# Side-chain swaps in a minibinder against a chorismate mutase domain

The target is a chorismate mutase domain-containing protein from Dactylosporangium.

Target sequence: MAAITMEQQPAADEHIAGLRNRIDEIDAALVALWKERAAISREVGATRVAAGGTRLVLSREREILERFSAELGADGTQLALLILRAGRGPL

Starting binder: SEEERRAEEADRRYVRDLNELVAAMLEKNKGSKVAVRMLKRYRRERLEEQDRLARERRERFARARAQ

Predicted complex (target, then binder):
Amino acid sequence: MAAITMEQQPAADEHIAGLRNRIDEIDAALVALWKERAAISREVGATRVAAGGTRLVLSREREILERFSAELGADGTQLALLILRAGRGPL
Amino acid sequence: SEEERRAEEADRRYVRDLNELVAAMLEKNKGSKVAVRMLKRYRRERLEEQDRLARERRERFARARAQ
Repeated sequence: MAAITMEQQPAADEHIAGLRNRIDEIDAALVALWKERAAISREVGATRVAAGGTRLVLSREREILERFSAELGADGTQLALLILRAGRGPL
Repeated sequence: SEEERRAEEADRRYVRDLNELVAAMLEKNKGSKVAVRMLKRYRRERLEEQDRLARERRERFARARAQ
């Protein structure tokens, strides 16, 4: 019993470490994608303003809000609202 | 002017569409106080921005008429 428990405990610890490594990779990717998306969104807005249009298009924001809400529920709504704020350039 | 009329119609359409979007999202998220608060802030910020842009546009037209 004790020997089996000790061997199962090291294997569980090793498995947890592997999962945490994967989570760290995902977190780094999320941060990188957030920054990239925000930069692209600001460039799109600036391009539209330079072309005589408006910085933001409500139909696009609706799509994003609806998609994130459908996929992730209320957490998705919150995430989408933060993403949209990050992508907004200054007036 | 025709430009002014088009701009005013676009403003009214924007406000209507924004209120419709936020109302739909509020209904979908009514079980989350945080999401409701964030949606209300989102609506307020968009309306304030739209009001500022509309005022600036109207001032430009008024200056042009005074010339």

All structures and binding changes here are computed predictions, not experimental observations.

## Helix 2 and the target's Leu81 surface

Q: Binder Arg41 sits near the target's like-charged Arg85, while Tyr42 hydrogen-bonds to target Glu61 and rests against Leu65 and Leu81. Should we expect R41M/Y42L to change binding?

A: Yes, predicted binding becomes much worse. The model cannot place this candidate reliably. Leucine lacks tyrosine's hydroxyl and reach, which may outweigh any relief of charge repulsion.

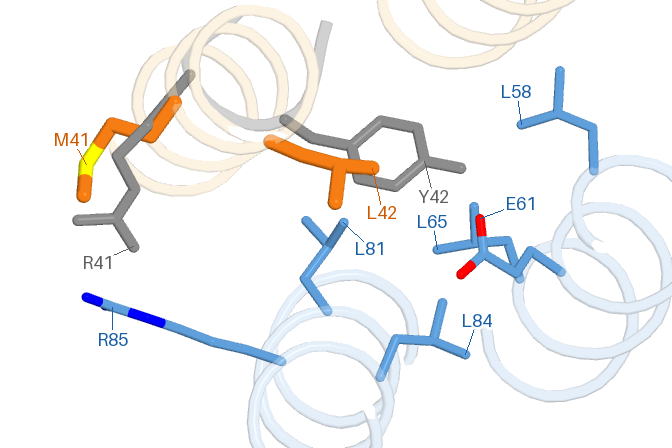
R41M/Y42L near target Glu61, Leu65, Leu81 and Arg85, with old side chains gray, new ones orange and target residues blue. These views use one predicted model apiece and draw its polar contacts as dashes; the description keeps to bonds found in a majority of the models.

Q: Binder Val34 touches target Gln78, Leu39 touches Thr77 and Leu81, and Arg52 lies near Arg88. Would we regret ordering V34I/L39K/Y42L/R52E, which also replaces the tyrosine?

A: Probably, as predicted binding falls sharply. No dependable pose emerges. Losing the tyrosine and putting a charge beside target Leu81 are both plausible causes.

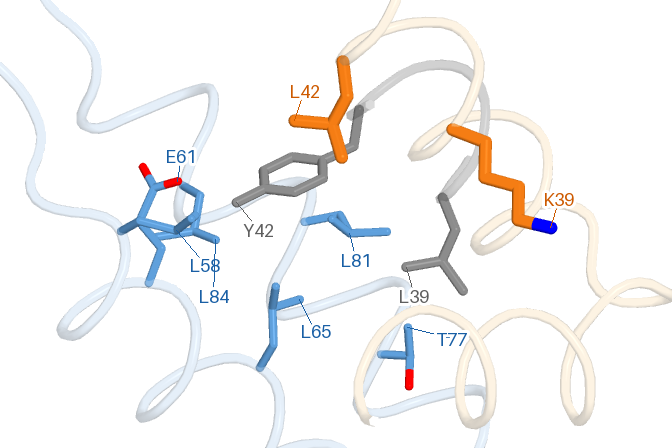
Y42L and L39K, laid onto the earlier design's pose, near target Glu61, Thr77 and Leu81.

Q: Binder Val34 touches target Gln78, while Lys33 and Leu53 have no lasting contacts. Does K33P/V34T/L53V give better affinity than the starting design?

A: Yes, predicted affinity improves, and this becomes the working design. Thr34 still touches Gln78, and the other two make no stable contact, so the contacts leave the gain unexplained. Proline may suit the start of helix 2.

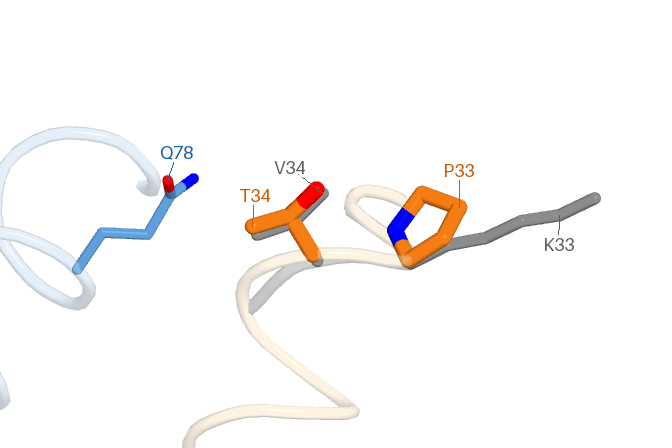
V34T and K33P near target Gln78.

## Both helices and the target's Glu61 region

Q: Binder Glu20 grazes target Arg62, and Leu21 leans on it. Binder Arg46 touches target Leu56 and forms a salt bridge with Glu61, close to Arg88. What is the net effect of E20Q/L21F/R46D?

A: A large predicted loss. The pose becomes uncertain. Aspartate could repel target Glu61, and phenylalanine could crowd Arg62.

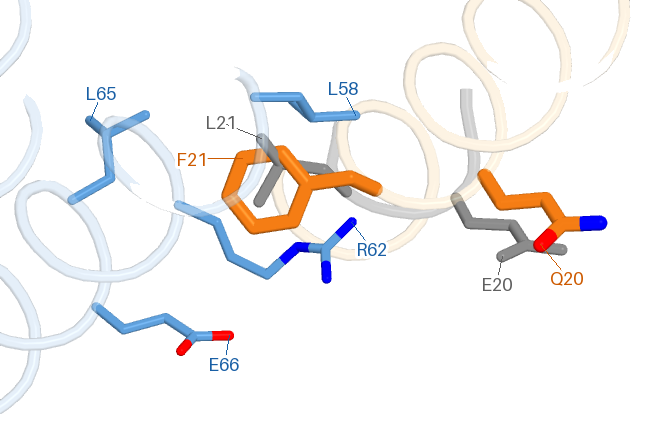
L21F and E20Q near target Leu58 and Arg62.

Q: Binder Met25 touches target Leu65, Asn29 hydrogen-bonds to Thr77, Glu20 grazes Arg62, and Tyr42 spans Glu61, Leu65 and Leu81. Does E20L/M25Q/N29D/Y42W leave binding unchanged?

A: Yes, roughly, in the prediction, and the working design stays. Gln25 hydrogen-bonds to target Ser69 and Thr77, Asp29 keeps the Thr77 bond and reaches Ala74, and binder Leu21 picks up Leu65. Trp42 touches Glu61 and Leu81 without the hydrogen bond. These gains and losses may cancel.

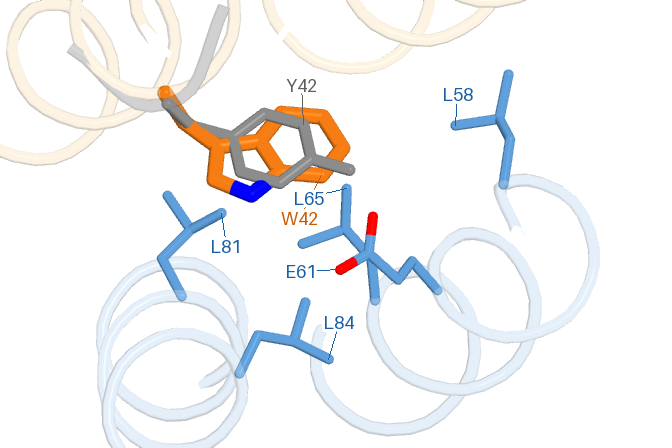
Y42W near target Glu61, Leu65 and Leu81.

Q: Binder Ala35 brushes target Ala74 and Gln78, Leu39 rests on Thr77 and Leu81, and Arg46 pairs with Glu61. How does A35F/L39P/R46K compare with the working design?

A: It is predicted to bind far worse. Its placement is unreliable. A mid-helix proline probably distorts helix 2, and phenylalanine may not fit in alanine's space.

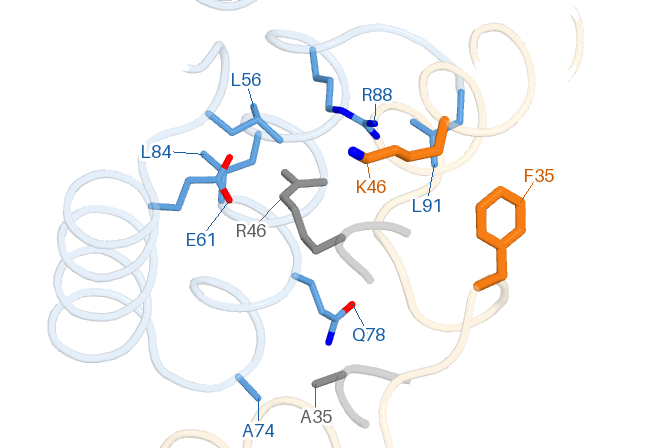
R46K and A35F, laid onto the earlier design's pose, near target Glu61, Ala74 and Gln78.

## The target's Leu56 loop and nearby arginines

Q: Binder Gln50 and Ala54 have no lasting contact with the target. Should we expect Q50R/A54S to change binding?

A: No, predicted binding stays about the same, and the swaps are dropped. Neither new side chain engages the target steadily, which likely explains it.

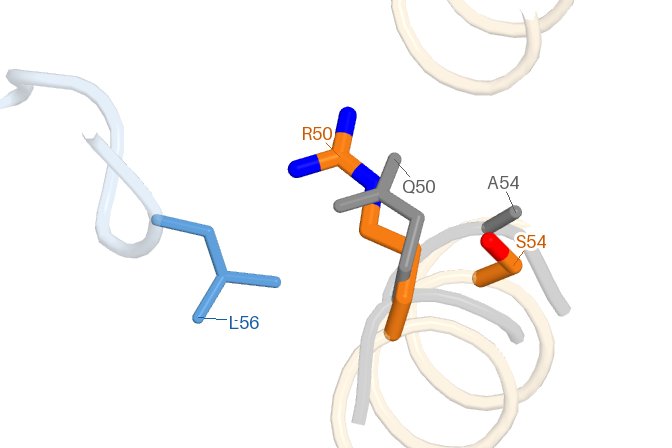
Q50R and A54S near target Leu56.

Q: Binder Tyr14 touches target Leu58, loop residue Ser32 skims Ala74 and Gln78, Arg41 lies against Arg85, and Tyr42 bonds to Glu61. Would we regret ordering Y14W/S32V/R41K/Y42L?

A: Probably, since predicted binding is much weaker. The model finds no trustworthy pose. Y42L again accompanies a large loss, making it a suspect, though it is never tested alone.

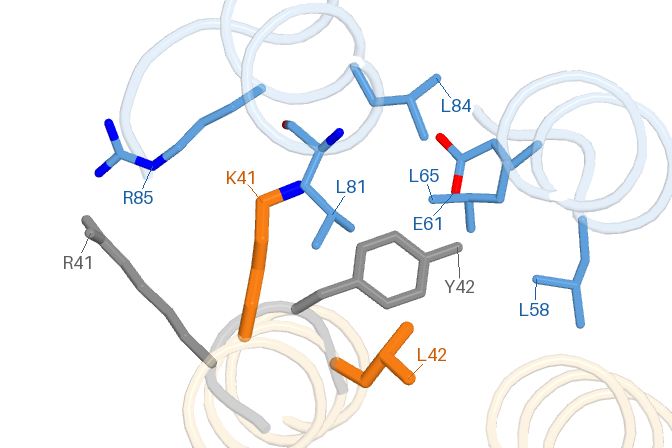
Y42L and R41K, laid onto the earlier design's pose, near target Glu61, Leu81 and Arg85.

Q: Neither Ala10 nor Gln50 of the binder holds a target contact. Does A10E/Q50R give better affinity than the working design?

A: Yes, predicted affinity rises, and both swaps carry forward. Arg50 and binder Tyr14 now touch target Leu56, and binder Glu49 forms a salt bridge with Arg55. Binder Arg46 leaves Leu56 and Glu61 to lie against Arg88. A better fit to the loop may be responsible, but Q50R brought no gain alongside A54S, so it cannot take sole credit.

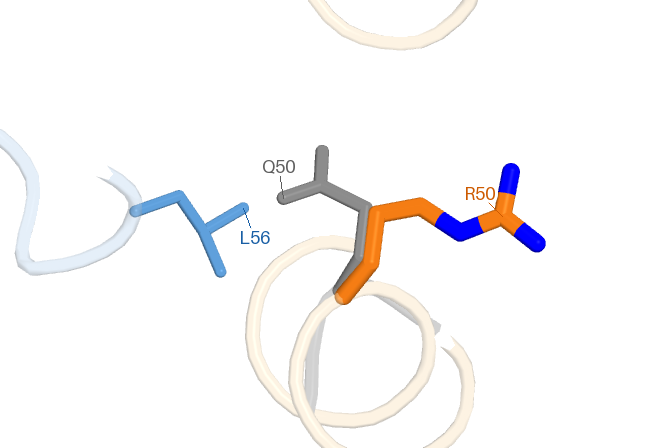
Q50R beside target Leu56.

Q: Binder Arg41 sits near target Arg85 and Arg50 touches Leu56, while Glu20 and Arg57 lack stable contacts. What is the net effect of E20A/R41I/R50A/R57K?

A: A predicted gain, giving a new working design. Ile41 only grazes Arg85, and Ala50 only grazes Leu56, so arginine at 50 is dispensable. Removing positive charge near the target's arginines may help, although no swap is isolated.

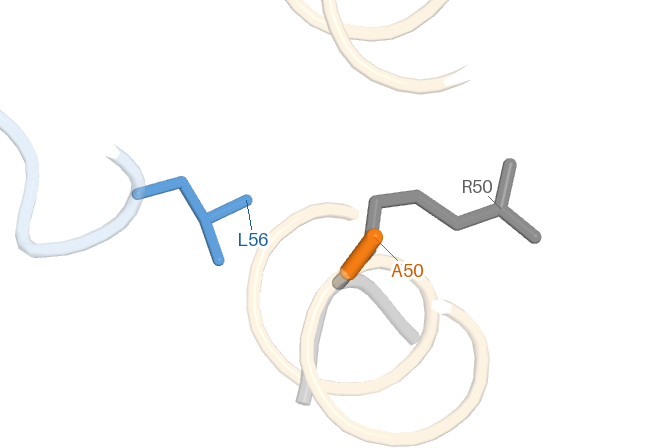
R50A beside target Leu56.

Q: Binder Tyr14 covers target Leu56 and Leu58, Tyr42 bonds to Glu61, Arg46 lies against Arg88, and Val53 touches Arg55 and Leu56. Does Y14E/Y42W/R46Q/V53R leave binding unchanged?

A: No, predicted binding drops steeply. The pose is unresolved. Glutamate probably suits the target's leucines poorly, and Arg53 could repel target Arg55.

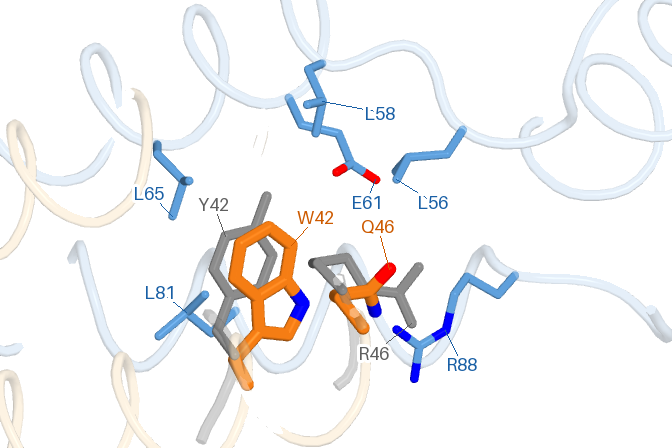
Y42W and R46Q near target Glu61, Leu81 and Arg88.

Q: Binder Leu21 nestles against target Leu58 and Arg62, and Glu56 forms a salt bridge with Arg55. How does L21D/E56Q compare with the working design?

A: It is predicted to bind much worse. Asp21 keeps Arg62 but loses Leu58, and both Gln56 and binder Val53 disengage from Arg55. Binder Arg46 regains Glu61, apparently too little to offset the lost nonpolar contact and charge pair.

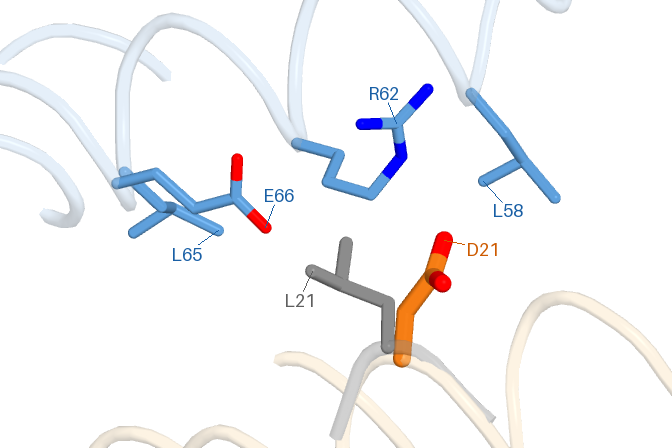
L21D near target Leu58 and Arg62.

## Around the target's Thr77 and Gln78

Q: Binder Asp17 skims target Leu58, Ala35 skims Ala74 and Gln78, Leu39 touches Thr77 and Leu81, and Glu45 pairs with Arg85. Should we expect D17N/A35F/L39K/E45K to change binding?

A: Yes, the prediction is far worse. No reliable complex emerges. Lys45 would turn attraction to Arg85 into repulsion, and A35F and L39K each appeared in an earlier large loss.

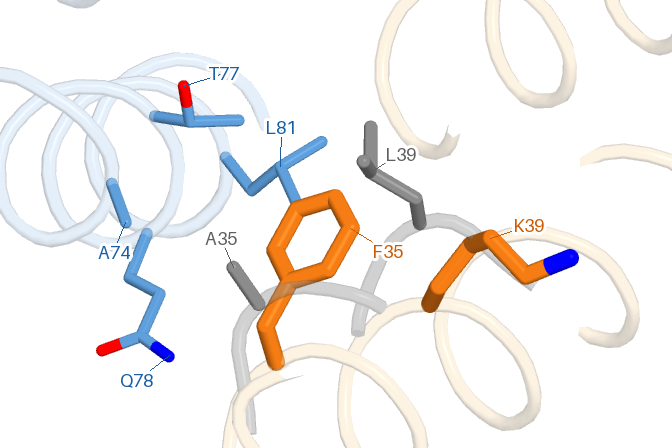
A35F and L39K near target Ala74, Thr77, Gln78 and Leu81.

Q: Binder Asn29 hydrogen-bonds to target Thr77, and Leu39 touches Thr77 and Leu81. Would we regret ordering N29S/L39I?

A: Probably, as predicted binding weakens. Ser29 loses the hydrogen bond and Ile39 loses Leu81, although binder Ala35 settles against Gln78. Serine seems too short, and isoleucine's branching may limit its reach.

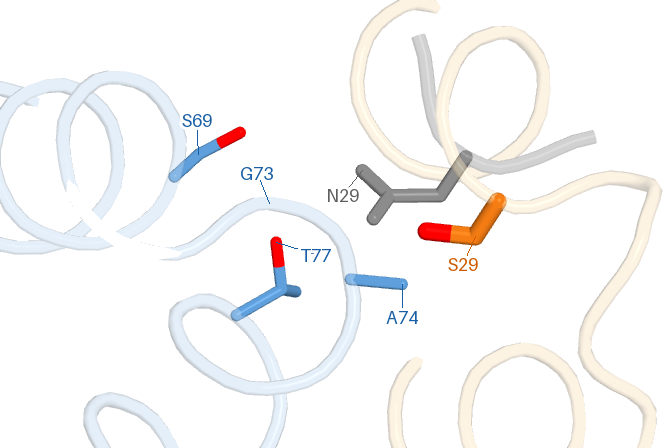
N29S near target Ala74 and Thr77.

Q: Binder Asn29 bonds to target Thr77, Tyr42 spans Glu61, Leu65 and Leu81, and Ala50 brushes Leu56. Does N29Q/Y42A/A50M give better affinity than the working design?

A: No, predicted affinity is much poorer. The pose is too uncertain to read. Alanine at 42 would likely leave a central gap, and the longer Gln29 may misplace its amide.

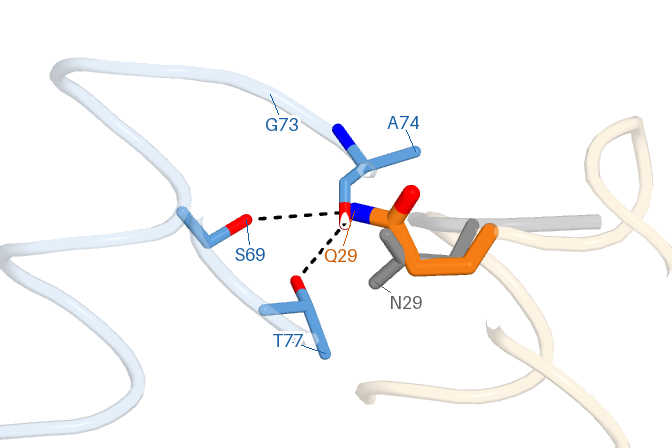
N29Q near target Ser69 and Thr77.

## The target's exposed leucines

Q: Binder Met25 touches target Leu65, and Met38 reaches across Gln78, Leu81 and Leu82. What is the net effect of M25I/M38T?

A: A large predicted loss. Ile25 retains Leu65, while Thr38 keeps Leu81 and hydrogen-bonds to Gln78 but loses Leu82. Methionine's nonpolar reach may matter more than the new bond, though both swaps also add branching near the backbone, which helices tend to dislike.

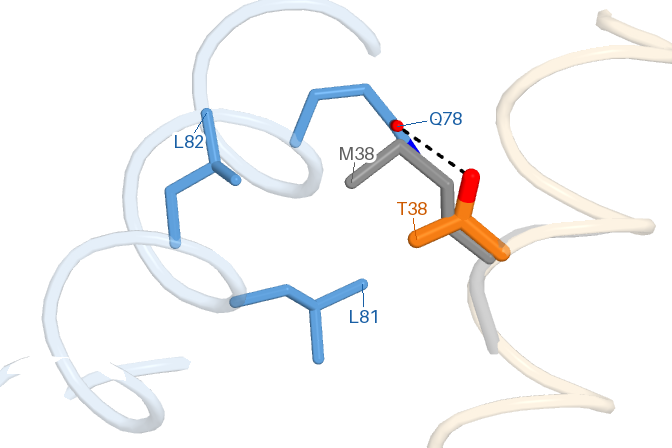
M38T near target Gln78, Leu81 and Leu82.

Q: Binder Tyr14 covers target Leu56 and Leu58, Tyr42 bonds to Glu61, and Val53 touches Arg55 and Leu56. Does Y14N/Y42W/V53L leave binding unchanged?

A: No, predicted binding falls a long way. Asn14 scarcely reaches either leucine, Trp42 keeps tyrosine's neighbors without its hydrogen bond, and Leu53 adds target Thr54. Binder Glu45 gains a salt bridge to Arg88, but Glu49 and Glu56 lose theirs to Arg55. Since Y42W appeared in a neutral candidate, the weakened hold on the loop and Leu58 is the likelier cause.

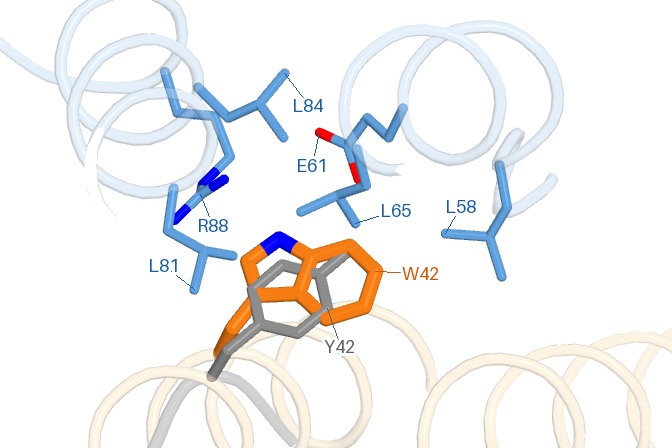
Y42W near target Glu61, Leu65 and Leu81.

## What this target wants

The best design is the E20A/R41I/R50A/R57K candidate, which inherits A10E, K33P, V34T and L53V. It is predicted to bind far better than the start, with a confidently modelled interface.

Final binder: SEEERRAEEEDRRYVRDLNALVAAMLEKNKGSPTAVRMLKIYRRERLEEADRVAREKRERFARARAQ

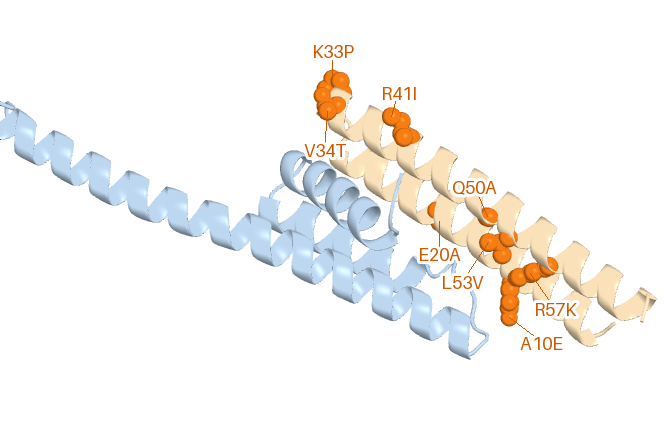
The final complex, with the target pale blue, the binder pale orange and side chains that differ from the start as orange spheres.

Because the swaps come in groups, preferences at single positions are inferences. The predictions favor nonpolar cover for the target's leucines. On helix 1, binder Tyr14, Leu18 and Leu21 cover target Leu58, and Met25 covers Leu65. On helix 2, Met38 and Leu39 meet target Leu81, with Met38 extending to Leu82, and Val53 meets Leu56. Position 42 appears to need an aromatic ring, with tyrosine also bonding to target Glu61.

Around this core, the predictions favor an asparagine-sized partner for target Thr77 at binder position 29, and glutamates at 45, 49 and 56 facing target Arg85 and Arg55. Uncharged residues at 41 and 50 also suit the best design.

They disfavor charged or small polar replacements at 14, 21, 38 and 39, leucine or alanine at 42, a bulky ring at 35, proline in the middle of helix 2, and new positive charges at 45 or 53.